The target is a type II toxin-antitoxin system VapC family toxin from Streptomyces.

Target sequence: MGKADAVRPVYLDANCFIDWAQGAETALAVQSWIQAAAQGKVQLLTSTLTLAEARGDGRALDVEERRQRIRKVLLDPCINLVEVTRRVGLIANDITVDRPRIRGADAAHLACAIYAQADVFLTRNFRDFASGDVYKGVKFLLPYTYGGDKLFDVT

Starting binder: MLSEEEMRRLMLIFLSYFQSRARFGFADEEYQERLFRYMLKSLSPEDREAFKKFYREFEKDFEKILASAGSPEFYERWKELIDRVLG

Modelled complex:
């Protein structure tokens, strides 16, 4: 049983889950990854920072209720939360030197992905995370449907 | 242009999203309708028409999937939503 038989880790940034909750443009692509994780096909990662960033539908009448529901999603067993430790902080600091446009929470998210040895980092922020770019073994991609299809391909 | 198999997969992901939202307490018809309308808007005119035809053609297959994965009430609400949006 080699490492090639292990479930491949994919990291989703906070906006992926916010979009999922709001029914925004990437929601169905994100759903395909959550479904794949629930089926044991992928190791779906995010960070404890995502818990801090998780918001419901902005000005919806029941904002607090939606915020609690997003929290339930993030605490589901199929979603793995990487903690922002001292080591993650040091990796994030290196990122800000190597990629000056990637700072703050973005650097911490990428540092979590690096620490957890994610293959892919899914984010809508293509301006700071150039699609197809690789940093320390982690490839940046726009959110796409699990399986590589164009079913919910958004520009 | 999506193939028949790609359209079936799209519908299954769509159904799984509604099921997941219901599981987590997001059983809000307004959000479900908004998402469905957004998805149709994101498809080319040709794919939109194929999606509508495919859904109606395979509706009973989706009924079986929903019955195995969710409650009859969830399926009835979803079916009403789809009819309203497609109609």
């Amino acid at each position: 049983m080699g490492k090639a038989d292990a479930v491949r880790p994919v990291y989703l940034d906070a906006n992926c889950f916010i979009d999922w909750a709001q029914g925004a443009e990437t929601a169905l692509a994100v759903q395909s990854w959550i479904q794949a994780a629930a089926q044991g096909k992928v190791q779906l990662l995010t960070s404890t920072l995502t818990l801090a960033e998780a918001r419901g539908d902005g000005r919806a009448l029941d904002v607090e209720e939606r915020r609690q529901r997003i929290r339930k999603v993030l605490l589901d067993p199929c979603i793995n939360l990487v903690e922002v430790t001292r080591r993650v902080g040091l990796i994030a600091n290196d990122i800000t030197v190597d990629r000056p446009r990637i700072r703050g929470a973005d650097a911490a998210h990428l540092a979590c992905a690096i620490y957890a040895q994610a293959d892919v980092f899914l984010t809508r922020n293509f301006r700071d995370f150039a699609s197809g770019d690789v940093y320390k073994g982690v490839k940046f991609l726009l959110p796409y449907t699990y399986g590589g299809d164009k079913l919910f391909d958004v520009t | 242009m999506l193939s028949e198999e790609e359209m079936r997969r799209l519908m299954l992901i769509f159904l799984s999203y509604f099921q997941s939202r219901a599981r987590f307490g997001f059983a809000d018809e307004e959000y479900q309708e908004r998402l469905f309308r957004y998805m149709l808007k994101s498809l080319s005119p040709e794919d939109r028409e194929a999606f509508k035809k495919f859904y109606r053609e395979f509706e009973k297959d989706f009924e079986k999937i929903l019955a195995s994965a969710g409650s009859p009430e969830f399926y009835e609400r979803w079916k009403e939503l789809i009819d309203r949006v497609l109609g």

Every structure and every effect on binding described here is a computational prediction, not a measurement.

## Proline at position 9

In the binder's first helix, Arg9 hydrogen-bonds to the backbone of target Tyr146 and rests against Leu151. Is predicted binding tighter or looser after p.Arg9Pro?

Much looser, and the mutant cannot be placed reliably on the target. Proline lacks arginine's reach and charge and tends to disrupt helices, any of which could matter. The starting design remains the incumbent, our best so far.

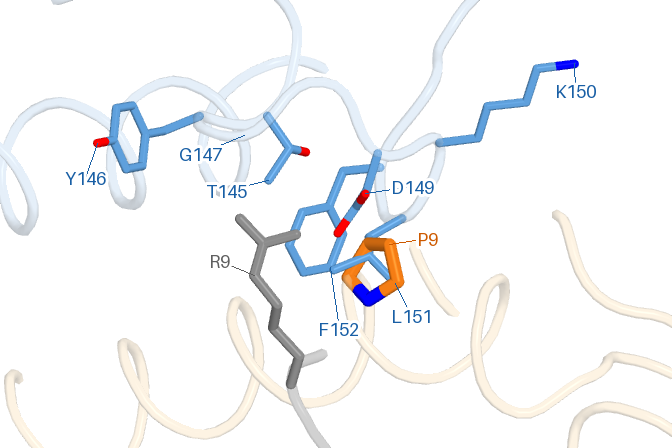
p.Arg9Pro overlaid on the earlier pose near target Tyr146 and Leu151, with the old side chain gray, the new one orange and target residues blue. Here and below, any dashes link polar atoms that lie close in one sampled model; the discussion ignores those that don't recur across predictions.

## Valine at position 39

Met39, in the binder's second helix, packs against target Leu28 and Phe152. Is the p.Met39Val mutant predicted to bind less well than the incumbent?

No, it binds better in the model and becomes the incumbent. Val39 only grazes Leu28, while binder Phe24 gains contact with target Trp20. The shorter side chain may let the binder settle differently.

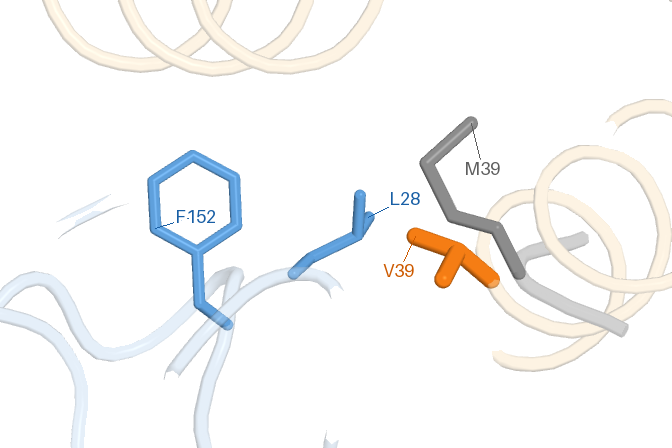
p.Met39Val beside target Leu28 and Phe152.

## Positions 20 and 23

On the first helix, binder Ser20 hydrogen-bonds to target Gln31, and Arg23 forms a salt bridge with target Asp76. In the model, do p.Ser20Asn and p.Arg23Lys tighten or loosen the complex?

They loosen it greatly, leaving no dependable pose, and are dropped. Lysine keeps the positive charge, so crowding by the larger asparagine is a plausible cause, though the effects cannot be separated here.

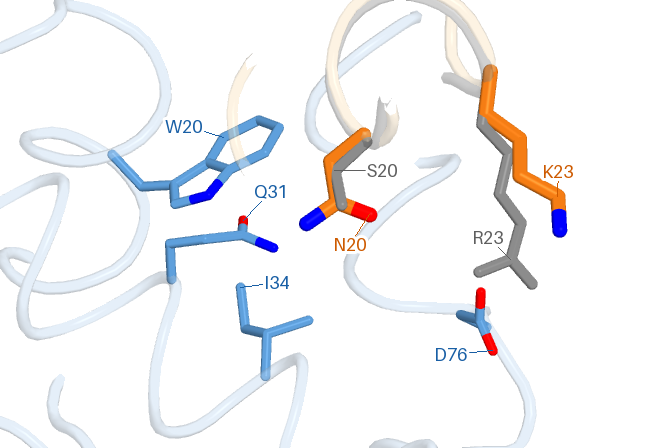
p.Ser20Asn and p.Arg23Lys overlaid on the earlier pose near target Gln31 and Asp76.

## Valine at position 24

Binder Phe24 ends the first helix, lying against target Trp20, Lys72, Val73 and Asp76. Would p.Phe24Val be a predicted gain or loss for binding?

A large loss, with no convincing placement, so Phe24 stays. Valine is hydrophobic too, but probably too short to span the surface that the ring covers.

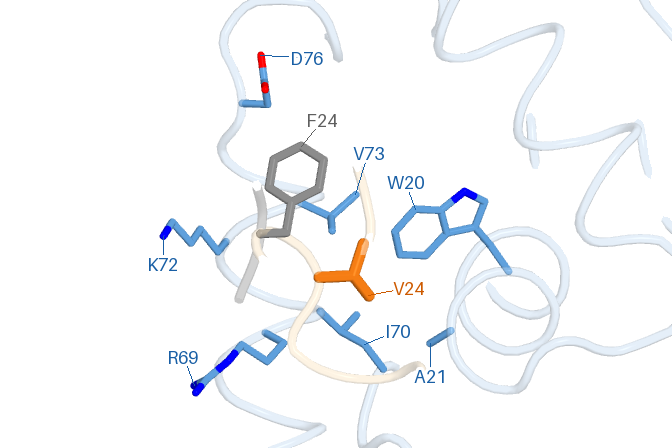
p.Phe24Val overlaid on the earlier pose among target Trp20, Lys72, Val73 and Asp76.

## Positions 9 and 16

In the incumbent, Arg9 pairs with target Asp149, and binder Ser16 hydrogen-bonds to target Gln31 through both backbone and side chain. Should we expect tighter or looser binding after p.Arg9Leu and p.Ser16Asn?

Far looser. The model finds no trustworthy arrangement, and neither mutation is kept. Leucine cannot form a salt bridge, and asparagine may not fit where serine does; either could be responsible.

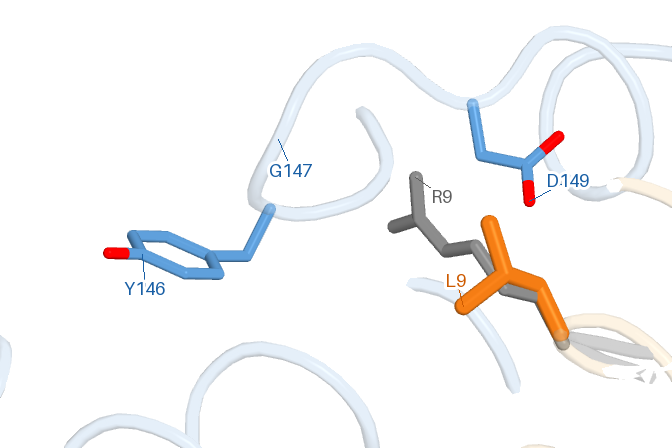
p.Arg9Leu overlaid on the earlier pose near target Tyr146 and Asp149.

## Positions 24 and 31

Binder Phe24 covers the target patch around Trp20 and Val73, while Tyr31, in the second helix, touches target Gln22. With p.Phe24Tyr and p.Tyr31Trp, is the mutant predicted to bind less well?

No, about as well, so the incumbent stays. Tyr24 adds a hydrogen bond to target Asp76 but loses Trp20, and Trp31 still touches Gln22. Binder Ile13 also loses contact with target Gln31, so gains and losses may cancel.

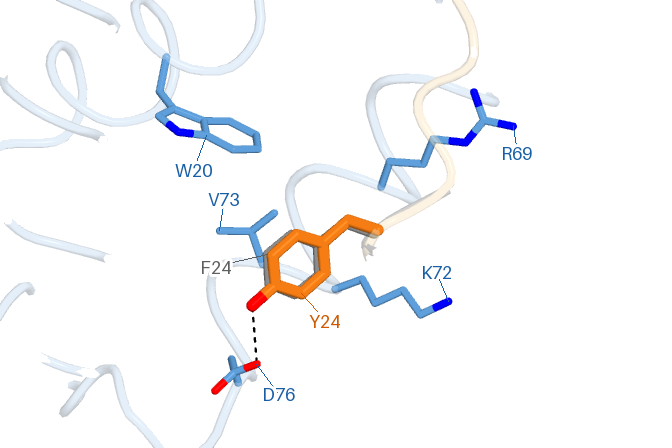
p.Phe24Tyr near target Trp20, Lys72, Val73 and Asp76.

## Positions 21 and 38

Binder Arg21, on the first helix, packs against target Trp20 and hydrogen-bonds to the backbone of Trp20 and Ala21. Tyr38, on the second, touches and hydrogen-bonds to target Glu25. Do p.Arg21Leu and p.Tyr38Met tighten or loosen the modelled complex?

They loosen it sharply, leaving the pose uncertain, and are discarded. Leucine's side chain cannot donate hydrogen bonds to the target backbone, a likely cost, although methionine may contribute too.

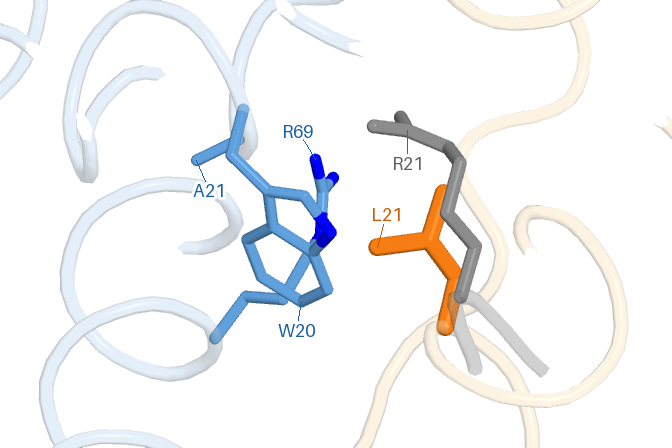
p.Arg21Leu near target Trp20, Ala21 and Arg69.

## Methionine at position 28

Asp28 lies in the loop after the binder's first helix. It pairs with target Arg66 in the starting design but has no consistent partner in the incumbent. Would p.Asp28Met be a computed gain or loss?

A heavy loss, without a credible pose, so Asp28 stays. The incumbent's contacts don't explain this. Aspartate often stabilizes turns and helix starts, so its role may be structural.

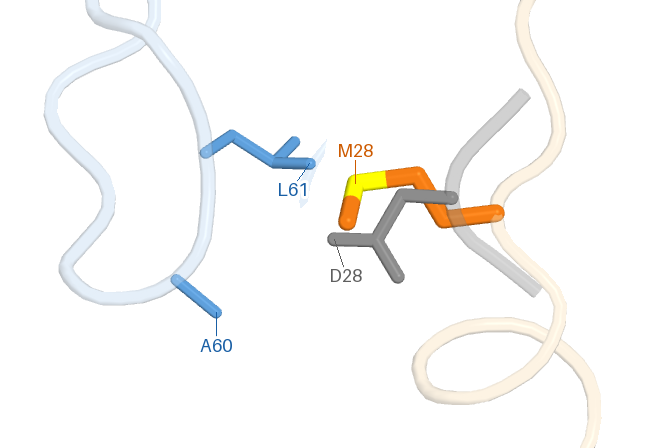
p.Asp28Met overlaid on the earlier pose near target Ala60 and Leu61.

## Positions 21 and 24

Binder Arg21 bonds to the backbone of target Trp20 and Ala21, and Phe24 packs on Trp20, Lys72, Val73 and Asp76. Is modelled binding tighter or looser after p.Arg21Gln and p.Phe24Tyr?

Tighter, and both join the incumbent. Gln21 keeps the packing and backbone hydrogen bond with Trp20. Tyr24 hydrogen-bonds to Asp76, this time while still touching Trp20. Adding a polar bond while preserving ring packing may help, but neither mutation can claim sole credit.

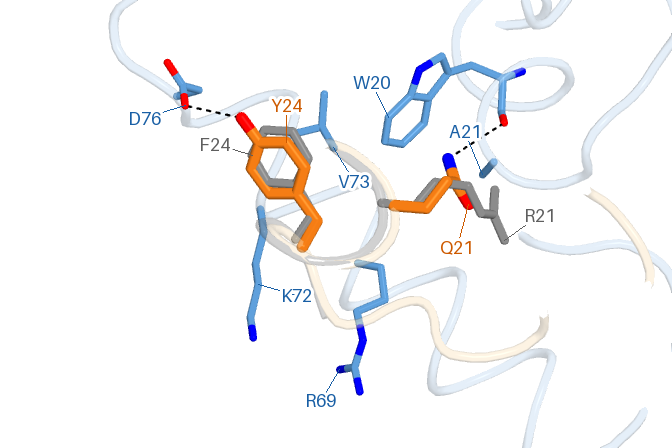
p.Arg21Gln and p.Phe24Tyr near target Trp20, Ala21, Val73 and Asp76.

## Positions 38 and 43

Binder Tyr38 touches and hydrogen-bonds to target Glu25, while Leu43, in a loop, makes no lasting target contact. Is a mutant with p.Tyr38Lys and p.Leu43Ile expected to bind less well?

Yes, much less well, and it is set aside. Lys38 forms a salt bridge with Glu25, and Ile43 still has no steady partner, so the contacts offer little explanation. An exposed salt bridge may be worth little, or isoleucine may disturb the binder's own packing.

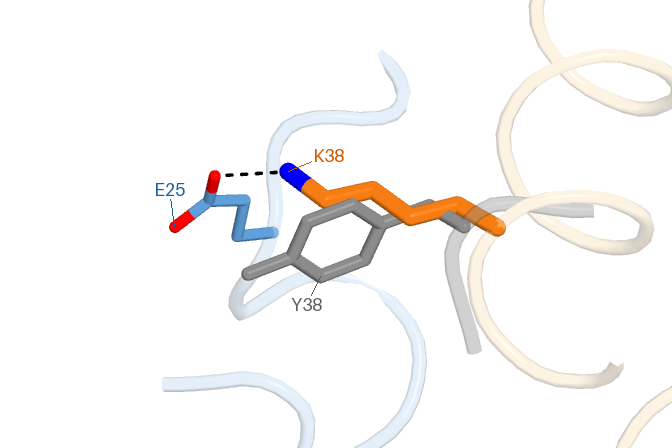
p.Tyr38Lys beside target Glu25.

## Positions 21 and 26

Binder Gln21 holds target Trp20, and Phe26, in the binder's loop, packs against target Trp20, Ala21 and Arg69. Computationally, do p.Gln21Arg and p.Phe26Gln tighten or loosen the complex?

They loosen it drastically, with no reliable pose, and the incumbent stands. Earlier designs dock with Arg21, so suspicion falls on trading Phe26's hydrophobic ring for a polar amide.

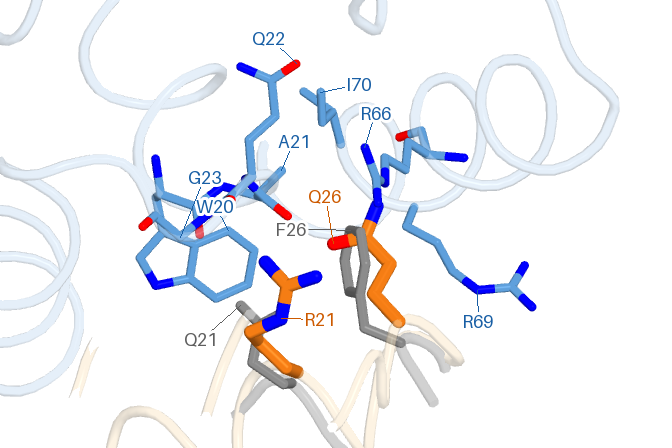
p.Gln21Arg and p.Phe26Gln overlaid on the earlier pose near target Trp20, Ala21 and Arg69.

## Positions 23 and 38

Binder Arg23 pairs with target Asp76, and Tyr38 contacts target Glu25. Would p.Arg23Lys with p.Tyr38Gly be a predicted gain or loss?

A gain, and both carry forward. Lys23 keeps the salt bridge, Gly38 has no steady target contact, and binder Tyr24 picks up target Arg69. Which mutation helps is unresolved, but the Glu25 contact appears dispensable. Lysine's fit here also points toward Asn20 as the trouble in their earlier pairing.

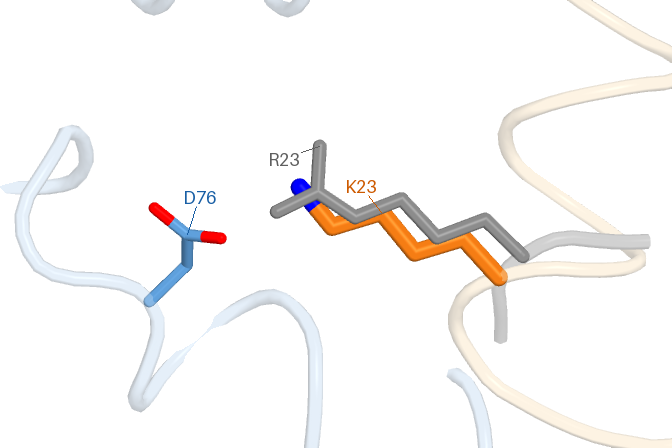
p.Arg23Lys beside target Asp76.

## Leucine at position 13

Ile13, on the binder's first helix, packs against target Leu28, Ser32 and Phe152. Is predicted binding tighter or looser after p.Ile13Leu?

Neither, really, so Ile13 stays. Leucine keeps those partners and also reaches target Gln31. The patch seems to accept either shape of a similarly sized hydrophobic side chain.

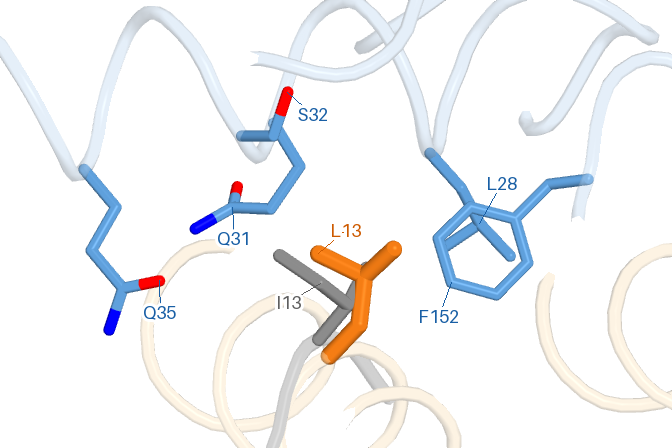
p.Ile13Leu among target Leu28, Gln31, Ser32 and Phe152.

## Positions 20 and 26

Binder Ser20 hydrogen-bonds to target Gln31, while Phe26 now only brushes target Glu65 and Arg69. With p.Ser20Asn and p.Phe26Tyr, is the mutant computed to bind less well?

Yes, less well, and it is dropped. Asn20 touches Gln31 without the hydrogen bond. Tyr26 packs on Glu65, and its backbone bonds to Arg69. Both mutants carrying Asn20 fare poorly, suggesting that serine fits better, though asparagine is never tested alone.

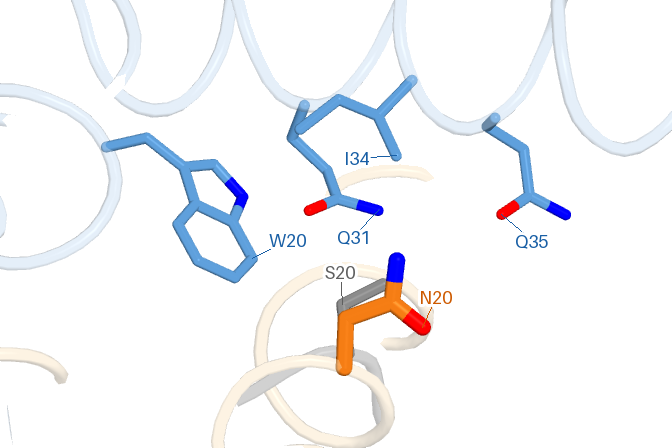
p.Ser20Asn near target Trp20, Gln31, Ile34 and Gln35.

## Methionine at position 31

Binder Tyr31 rests against Gln22 of the target. In the model, does p.Tyr31Met tighten or loosen the complex?

Neither; it holds about as well, and the incumbent stays. Met31 touches both Gln22 and Gly23. Elsewhere, binder Arg9 gains a backbone hydrogen bond from its contact with target Tyr146, while binder Tyr17 loses one to target Gly23. Position 31 apparently does not need a ring.

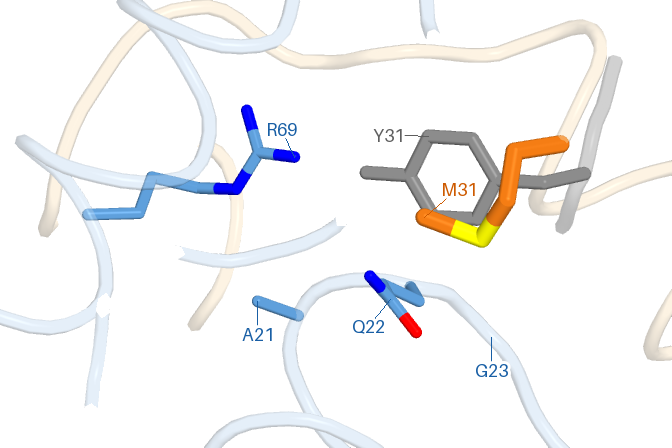
p.Tyr31Met beside target Gln22 and Gly23.

## Positions 24 and 26

Binder Tyr24 packs on target Trp20, Arg69, Lys72, Val73 and Asp76, also hydrogen-bonding to the last. Phe26 lightly touches target Glu65 and Arg69. Would p.Tyr24Asn with p.Phe26Arg be a predicted gain or loss?

A severe loss, with no settled pose, so neither is kept. Both aromatic rings disappear, and the new arginine may be repelled by target Arg66 and Arg69. The earlier valine result suggests that shrinking position 24 could be enough.

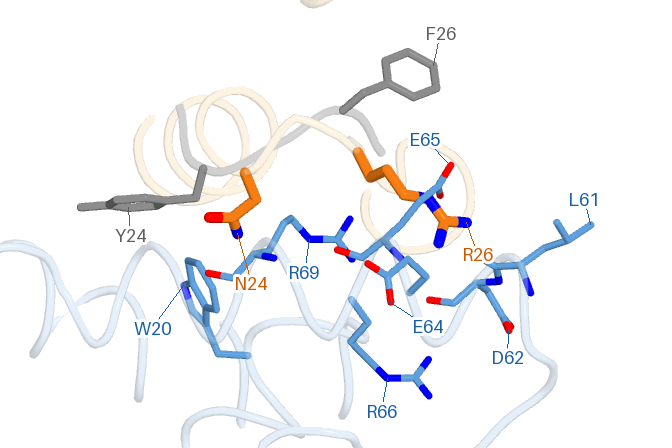
p.Tyr24Asn and p.Phe26Arg overlaid on the earlier pose near target Trp20, Glu65, Arg66 and Arg69.

## Positions 9 and 31

Binder Arg9 makes a salt bridge with target Asp149, and Tyr31 touches target Gln22. Is modelled binding tighter or looser after p.Arg9Lys and p.Tyr31Met?

Tighter, and this mutant becomes the incumbent. Lys9 keeps the salt bridge, and Met31 touches Gln22 and Gly23. In the binder's loop, Phe26 returns to target Trp20 and Ala21, and the Gly25 backbone bonds to target Arg69, which loses contact with binder Gln21 and Tyr24. Since p.Tyr31Met alone changes little, lysine likely makes the difference, perhaps only alongside methionine.

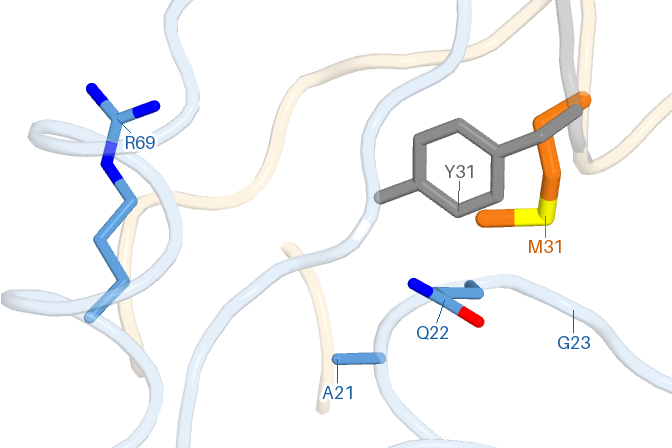
p.Tyr31Met near target Ala21, Gln22, Gly23 and Arg69.

## Positions 9 and 17

Binder Lys9 pairs with target Asp149. Tyr17, on the same helix, packs against target Trp20, Ala27, Leu28 and Gln31 and hydrogen-bonds to the Trp20 backbone. Is a mutant with p.Lys9Arg and p.Tyr17Leu predicted to bind less well?

Yes, far less well, with no believable placement, so the incumbent stands. The same sequence with Arg9 and Tyr17 docks in the p.Tyr31Met mutant, which implicates Leu17. Leucine offers neither tyrosine's broad ring nor its hydroxyl.

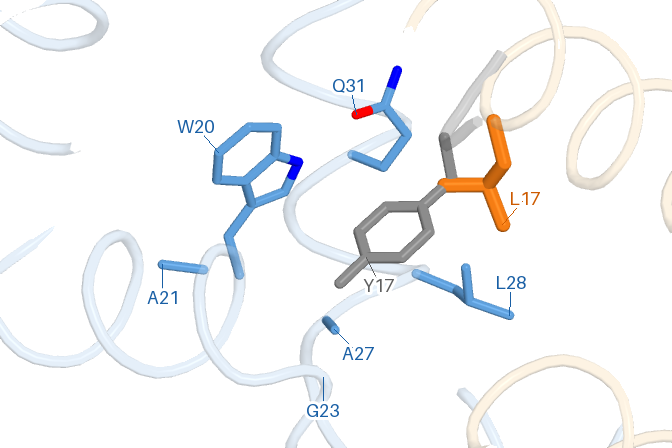
p.Tyr17Leu overlaid on the earlier pose among target Trp20, Ala27, Leu28 and Gln31.

## What this target wants

The best design carries p.Arg9Lys, p.Arg21Gln, p.Arg23Lys, p.Phe24Tyr, p.Tyr31Met, p.Tyr38Gly and p.Met39Val. It is predicted to bind far better than the start, with a confidently modelled interface.

Final binder: MLSEEEMRKLMLIFLSYFQSQAKYGFADEEMQERLFRGVLKSLSPEDREAFKKFYREFEKDFEKILASAGSPEFYERWKELIDRVLG

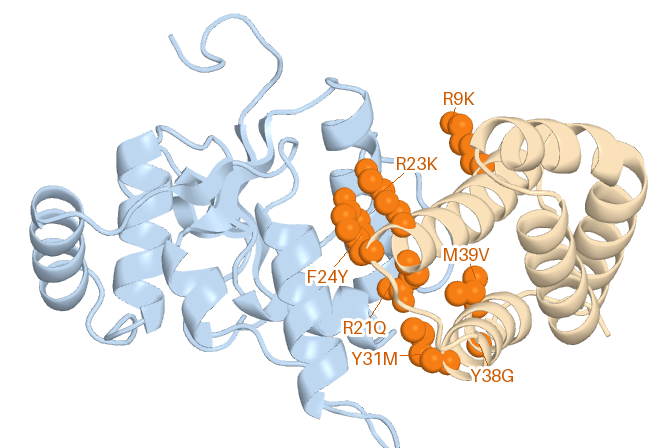
The final complex, with the target pale blue, the binder pale orange and side chains that differ from the start as orange spheres.

The predictions favor aromatic side chains around target Trp20: binder Tyr17, Tyr24 and Phe26, with Gln21 hydrogen-bonding to the target backbone. They favor positive charges at binder positions 9 and 23, facing target Asp149 and Asp76, and small serines at 16 and 20, facing target Gln31. Target Leu28 and Phe152 take hydrophobic packing from binder Leu10, Ile13, Phe14, Leu35 and Val39. Binder positions 13 and 31 allow some variety, and 38 needs no target contact.

The predictions argue against removing those rings, losing the charge at 9, putting asparagine in place of the serines, or swapping loop Asp28 for methionine. Several of these warnings rest on paired mutations, so the clearest are the ones tested alone: avoid proline at 9, valine at 24 and methionine at 28.